Minibinder design against the mannose operon regulator ManO

The target was ManO, a regulator of the mannose operon from Bacilli, and the sequence used may represent just one domain of the protein.

Target sequence: MRTILATNNSEIFYETKGTAYLGVVENGKIILGDAGFEFEYKNPRRGQNIFFTWSSIKSAEVDVSISGKLGQQFSLILDTQAKVRFSSKDSGSILKKVAEYVGKENIVRAPSLLDPFRRAFKK

The site lay near ManO's C-terminus, where a loop (Pro111 to Leu113) led into a helical stretch bearing Leu114, Pro116, Phe117, Arg118, Arg119, Ala120 and Phe121. A separate target loop contributed Ile66. The starting design, a helical minibinder of 92 residues, met this largely hydrophobic surface with helices 2, 3 and 4 and nearby loops.

Starting binder sequence: SSEEERREFLRALRDLIADFRKLFRERRGEIEAHGISREKFEAFLERLSRDLQARSPDDQVFLAKLMKKMAKRSVEEKLPFFLDLYNFLASQ

The predicted pose of the binder on its target:
Amino acid sequence: MRTILATNNSEIFYETKGTAYLGVVENGKIILGDAGFEFEYKNPRRGQNIFFTWSSIKSAEVDVSISGKLGQQFSLILDTQAKVRFSSKDSGSILKKVAEYVGKENIVRAPSLLDPFRRAFKK
Amino acid sequence: SSEEERREFLRALRDLIADFRKLFRERRGEIEAHGISREKFEAFLERLSRDLQARSPDDQVFLAKLMKKMAKRSVEEKLPFFLDLYNFLASQ
């Protein structure tokens, strides 16, 4: 029996462990390639790979700590306005690659409850 | 200590909640003109308290300092801060 690799990308540039939040927590692999951003379930019986073409990804939001440290969790914002949440210890490397396709200006800090506080004391 | 920092955070939060209640009493017409009924205001306070208490200890140390600074601000400064915070939570 052959293992089915990510069939949506013909070339893989980066892959790492990741988690997807799809109603329940799903562990697996985040795969970045020529055609898009892909999530492969650790257990393939959980579902077929989830795939977003680079053109379907409008932006990404990353959680940032109070001190400005990049968090492990981030969301992809699709052209449909749907938001899909992931996490990885390698979120920085993932988002650097995503930025190459969607533009650095479209990788932004996720909105947080801290934002109104920071706005009130900035200036 | 982390216990002392948590107590300081809870005290600052209690005082912020009291300030917002005072603000609602003093500027009720203005706040209601933004579509914020008494019921929505009370629900906001409950959710704000819950969400701030769920933040990490490091965030809470930061928030306690800012809440103490906000307590010293005028009503004219507290009102836009309240509205900003309300609109953020309502958008979630």

Every structure and outcome described here was computed, and none was measured. All mutations were in the binder, and each mutant was built from and compared with the best design so far, called the incumbent.

The first mutant combined Leu66Ile and Phe88Ser. Leu66, in helix 3, had packed against the target's Phe117 and Phe121, while Phe88, in helix 4, had covered its Pro111, Ser112, Leu113 and Pro116. The pair was predicted to diminish binding and was dropped. The isoleucine kept both aromatic partners, but the serine held only the target's Pro116 and a hydrogen bond to its Ser112 backbone. That bond was probably poor compensation for a broad ring, although contacts made by binder Met67, Met70 and Arg73 also disappeared.

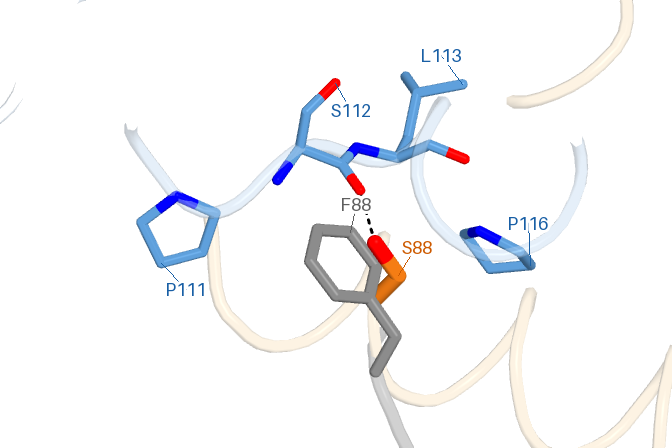
Phe88Ser is shown with target Pro111, Ser112, Leu113 and Pro116, with the old side chain in gray, the new one in orange and the target's residues in blue. In every panel, a dashed line is a polar contact in that particular model; the text follows the consensus of the predictions, so the two can differ.

Leu52Met, Leu66Phe and Phe81Ser came next. Their original side chains, in helices 2, 3 and 4, all touched the target's Phe117, and also reached its Leu113, Phe121 and Ala120, respectively. This mutant underperformed badly in silico, and the binder could not be placed reliably. Reshaping several sides of the pocket around one target ring may have been too disruptive, but no single mutation could be blamed.

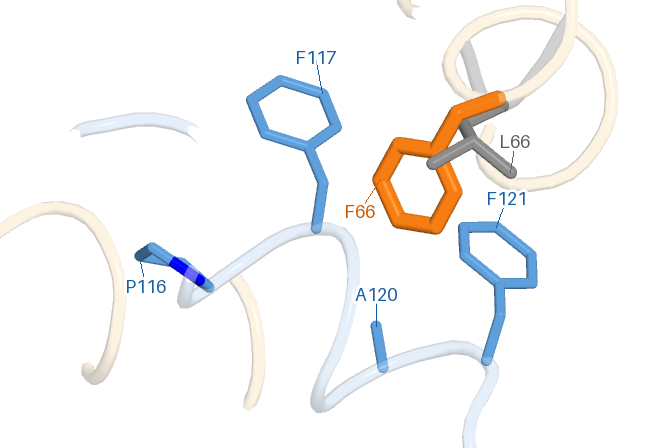
Leu66Phe is overlaid on the earlier design's pose, near target Pro116, Phe117, Ala120 and Phe121.

Met70Trp and Phe88Leu altered opposite ends of the site, where Met70 of helix 3 had rested on the target's Phe121 and Phe88 had covered the stretch around its Pro111. Together they were predicted to diminish binding sharply. No trustworthy complex emerged, so it could only be surmised that tryptophan crowded one end or that leucine left the other underfilled.

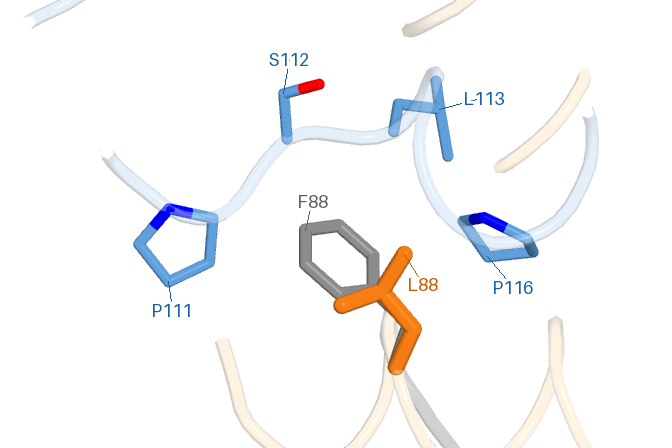
Phe88Leu is superimposed on the earlier pose, with target Pro111, Ser112, Leu113 and Pro116.

Arg55Tyr was tested alone, replacing a loop arginine that leaned on the target's Leu114. Predicted binding was essentially unchanged, and the starting design remained the incumbent. The tyrosine lay against the target's Leu113 instead, while binder Leu52 and Leu63 lost touch with target Phe117, and binder Phe81 with target Ala120. Any benefit from the ring seemed to be offset by looser packing elsewhere.

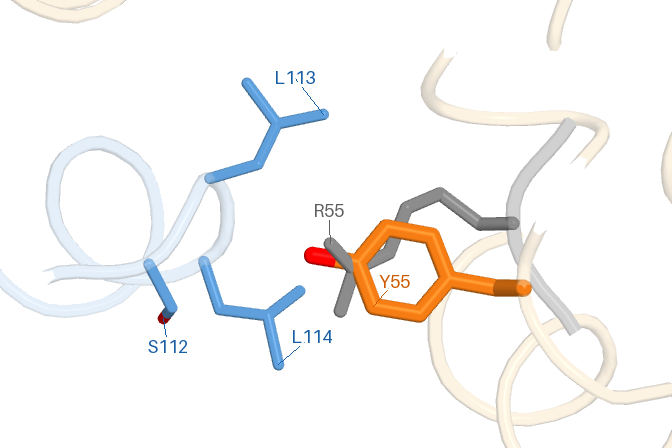
Arg55Tyr appears beside target Ser112, Leu113 and Leu114.

Another mutant carried Arg55Lys, Phe81Glu and Phe88Met. It changed the arginine beside the target's Leu114, the ring against its Phe117 and Ala120, and the ring over its Pro111 to Pro116 stretch. In silico it fell far short of the incumbent, and its position on ManO was uncertain. Burying a charged glutamate against nonpolar residues is usually costly, which offered one plausible explanation alongside the loss of both helix 4 rings.

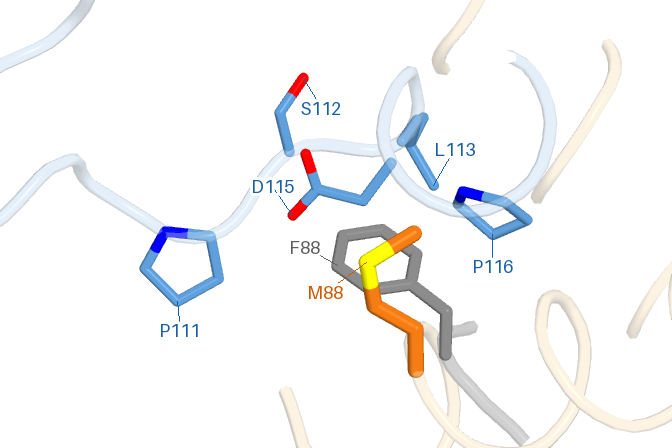
Phe88Met is drawn with target Pro111, Ser112, Leu113, Asp115 and Pro116.

Asp59Gly and Lys69Leu both fell in helix 3, where Asp59 had touched the target's Ile66 and Lys69 its Phe121. A large drop in binding was predicted, with no dependable arrangement of the two chains. Glycine may have destabilized the early part of the helix, though its effect could not be separated from that of the leucine.

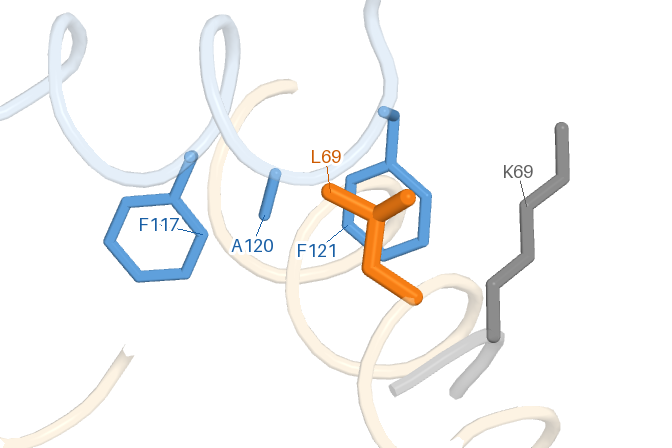
Lys69Leu is laid over the earlier design's pose, next to target Phe117, Ala120 and Phe121.

Leu52Ile changed the branching of a helix 2 side chain that contacted the target's Leu113 and Phe117. It performed about as well as the incumbent in silico and was not adopted. Isoleucine kept both partners, suggesting that a similarly sized hydrophobic residue could serve here. Elsewhere, contact with target Leu113 passed from binder Leu89 to Arg55, and binder Arg73 lost its hydrogen bond to the backbone of target Ala120.

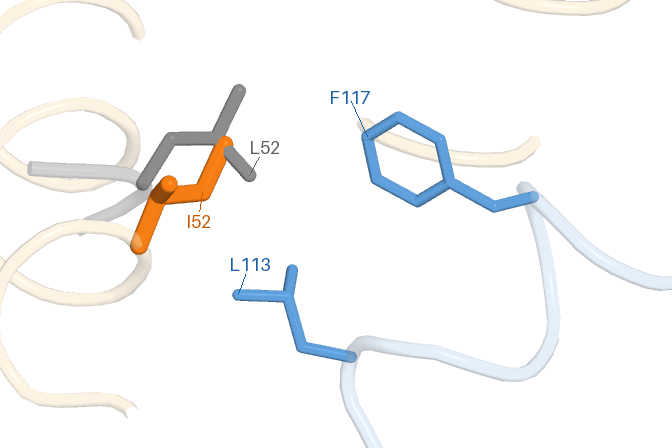
Leu52Ile is shown with target Leu113 and Phe117.

Leu52Lys was then paired with Phe88Tyr, changing two residues that shared the target's Leu113 as a partner. The mutant underperformed in silico. Lysine made no lasting contact with ManO, and tyrosine retained the target's Ser112 and Pro116 but missed its Pro111 and Leu113. Adding a charge and a hydroxyl around that leucine probably suited it poorly, as both side chains left it.

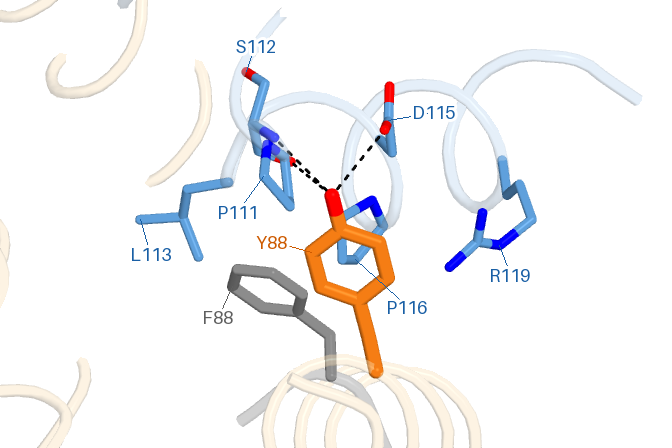
Phe88Tyr is pictured among target Pro111, Ser112, Leu113, Asp115, Pro116 and Arg119.

Asp58Glu, Leu66Met and Leu85Val were introduced together. Asp58, in helix 3, had no stable target partner, Leu66 lay against the target's Phe117 and Phe121, and Leu85, in helix 4, met its Pro116 and Phe117. The combination was predicted to boost binding and became the incumbent. Glutamate reached the target's Ile66 and hydrogen-bonded to its Ser67, methionine kept both phenylalanines, and valine touched only the proline. Binder Leu48 and Asp59 also picked up target Leu113 and Leu114, respectively, although the Arg73 hydrogen bond was lost. Glutamate's extra reach may have helped secure the target's separate loop, but the credit belonged to the set.

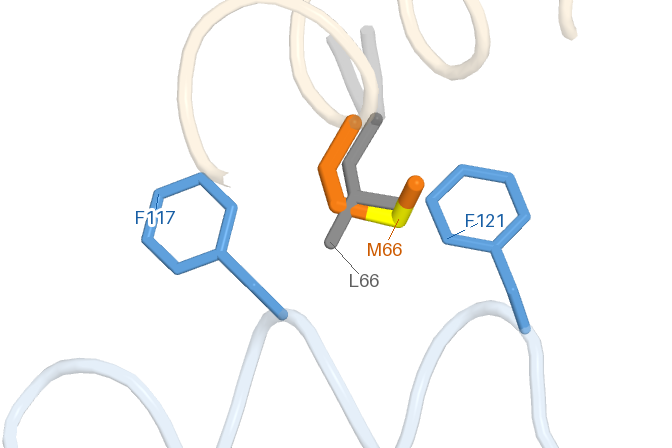
Leu66Met is displayed with target Phe117 and Phe121.

Phe62Ile, Met67Tyr and Phe88Val followed. In the new incumbent, Phe62 of helix 3 spanned the target's Ile66, Leu114 and Arg118, Met67 grazed its Phe117, and Phe88 still covered its Pro111 to Pro116 stretch. The mutant underperformed in silico and was discarded. Of those target partners, isoleucine kept only Ile66, valine kept Leu113 and Pro116, and tyrosine still just brushed Phe117. The smaller side chains at 62 and 88 apparently could not span what the rings had, and a new hydrogen bond from binder Gln92 to the target's Pro111 backbone did not rescue the design.

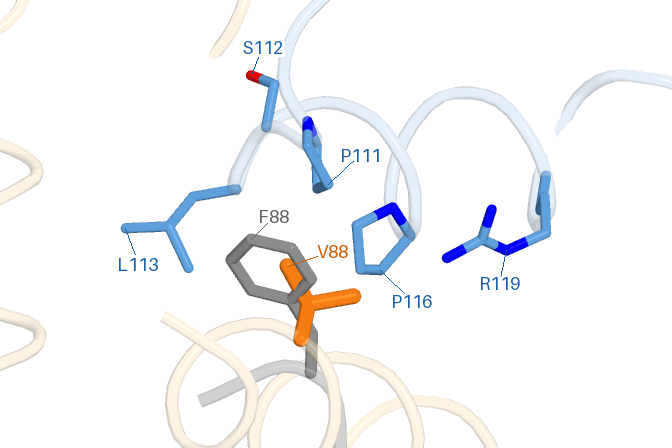
Phe88Val is seen with target Pro111, Ser112, Leu113, Pro116 and Arg119.

Asp84Asn, Val85Leu and Leu89Phe all lay in helix 4. Asp84 had formed a salt bridge with the target's Arg119 and, like Val85, touched its Pro116, while Leu89 had met its Leu113. These changes were predicted to diminish binding. Asparagine lost steady contact with ManO, and phenylalanine only skimmed the target's Leu113, although the restored leucine regained its Phe117. Removing the charge that paired with the arginine was a likely contributor.

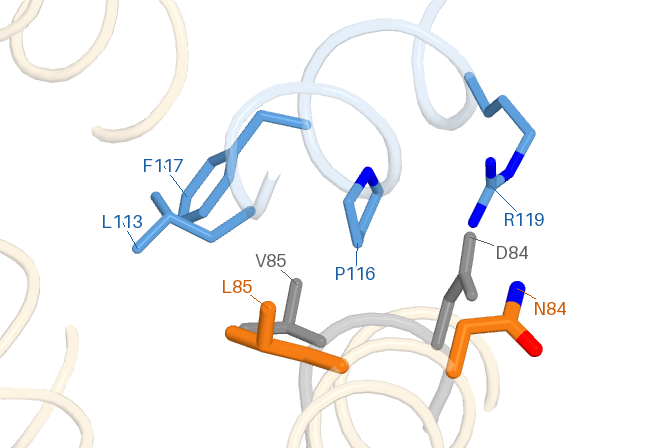
Val85Leu and Asp84Asn are shown with target Leu113, Pro116, Phe117 and Arg119.

Arg73Asp and Phe88Gln replaced a loop residue resting on the target's Phe121 and the ring over its Pro111 to Pro116 stretch. Binding was predicted to diminish here too. Aspartate made no persistent contact, and binder Met70 also slipped off the target's Phe121. Glutamine hydrogen-bonded to the target's Ser112 backbone and kept its Pro116, but gave up its Pro111 and Leu113. As with serine at this position, a polar bond seemed not to make up for lost nonpolar coverage.

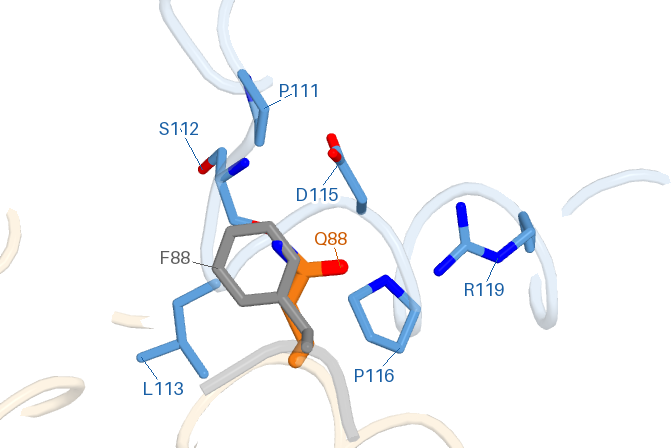
Phe88Gln is drawn alongside target Pro111, Ser112, Leu113, Asp115, Pro116 and Arg119.

The next mutant held Leu16Glu, Met70Gln and Val85Ile. Leu16, in helix 1, had touched the target's Phe117, Met70 its Phe121, and Val85 its Pro116. It underperformed the incumbent in silico. Glutamate no longer engaged the target, whereas glutamine kept the methionine's partner and isoleucine added target Phe117. The cost may have come from putting charged or polar groups beside the target's rings, or from disturbing the binder's own core.

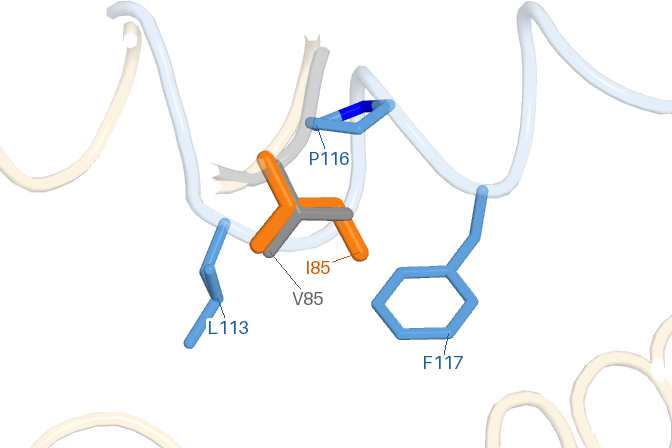
Val85Ile appears with target Leu113, Pro116 and Phe117.

Glu26Ala was combined with Phe62Trp. Glu26, in helix 1, had no regular contact with ManO, while Phe62 lay against the target's Ile66, Leu114 and Arg118. This pair outperformed the incumbent in silico and was carried forward. Tryptophan preserved those contacts and extended to the target's Phe117, while alanine stayed out of the interface. The larger ring probably filled the space between the target's loop and helix more fully, though an indirect effect of the alanine could not be excluded.

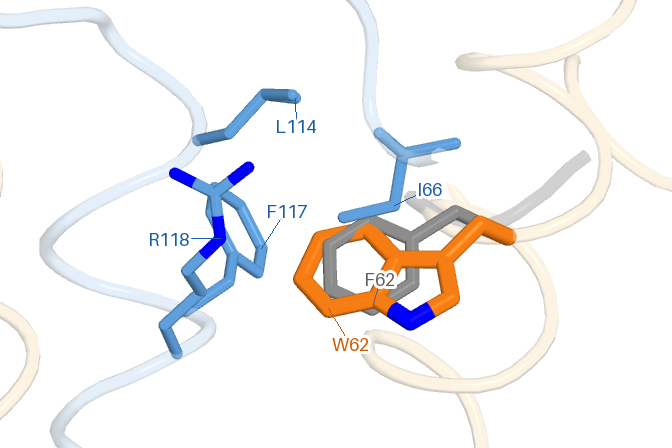
Phe62Trp is pictured with target Ile66, Leu114, Phe117 and Arg118.

Arg55Tyr was tried again on this updated incumbent, whose arginine still leaned on the target's Leu114. This time it was predicted to boost binding, and it was kept. Tyrosine packed against both Leu113 and Leu114 of the target and hydrogen-bonded to the Leu113 backbone, although binder Leu52 lost target Phe117. Since the same mutation had been neutral earlier, the intervening changes presumably let the ring settle in a more useful position.

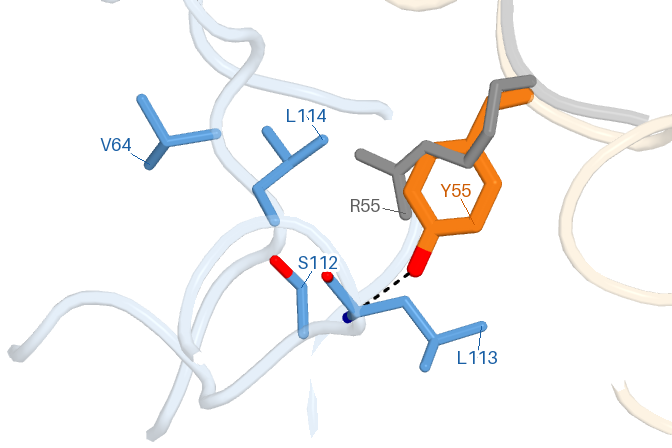
Arg55Tyr is shown near target Val64, Ser112, Leu113 and Leu114.

Leu63Thr, Met66Tyr and Lys69Ile ran along helix 3. Leu63 had contacted the target's Leu114 and Phe117, Met66 its Phe117 and Phe121, and Lys69 its Phe121. The mutant underperformed in silico and was set aside. Threonine lost the target's Leu114 and tyrosine lost its Phe117, while isoleucine stayed on its Phe121. Threonine may have been too short, and a rigid ring less adaptable than an aliphatic chain.

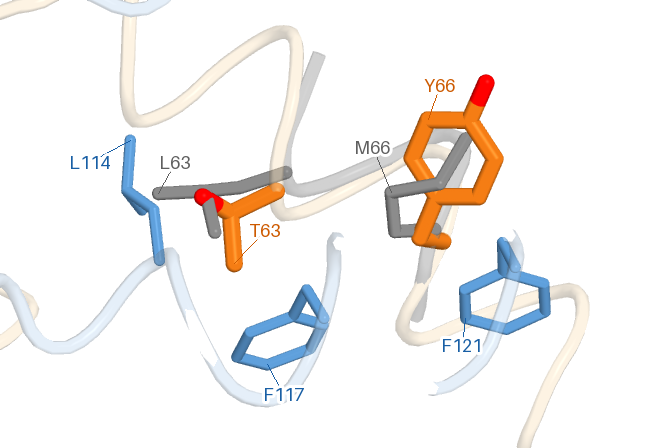
Met66Tyr and Leu63Thr are displayed with target Leu114, Phe117 and Phe121.

The best design overall carried Glu26Ala, Arg55Tyr, Asp58Glu, Phe62Trp, Leu66Met and Leu85Val. It outperformed the starting design by a wide margin in silico, and its interface was predicted with confidence.

Final binder sequence: SSEEERREFLRALRDLIADFRKLFRARRGEIEAHGISREKFEAFLERLSRDLQAYSPEDQVWLAKMMKKMAKRSVEEKLPFFLDVYNFLASQ

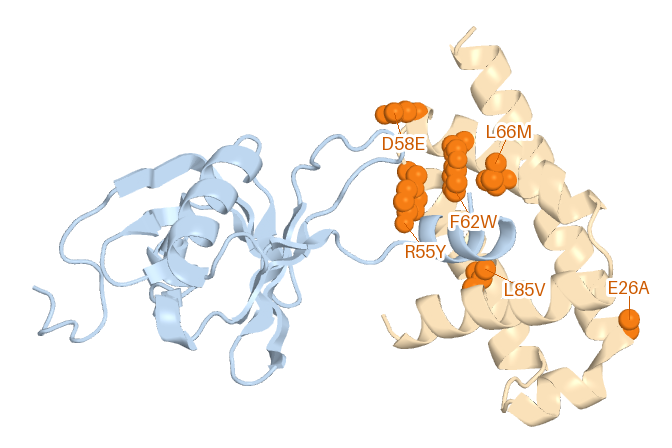
The whole final complex is shown with the target in pale blue, the binder in pale orange and the side chains that differ from the start as orange spheres.

Overall, the predictions favored broad nonpolar coverage of ManO's Leu113, Leu114, Pro116, Phe117 and Phe121. On the binder, that meant tryptophan at 62, phenylalanine at 81 and 88, and tyrosine at 55 once the other retained mutations were present. Aliphatic side chains at 16, 48, 52, 63, 66, 67, 70, 85 and 89 accompanied those rings, with the long chains of Lys69 and Arg73 beside the target's Phe121. At the edges, the favored design paired binder Asp84 with target Arg119, and binder Glu58 and Asp59 with the target loop from Ser65 to Ser67.

The predictions disfavored mutants that replaced Phe88, shrank position 62, put rings at 66 or 70, placed glycine at 59, neutralized Asp84, or introduced charges at 16, 52 or 81. Each of those changes was tested only alongside others, so they are best treated as cautions, with their individual effects unresolved.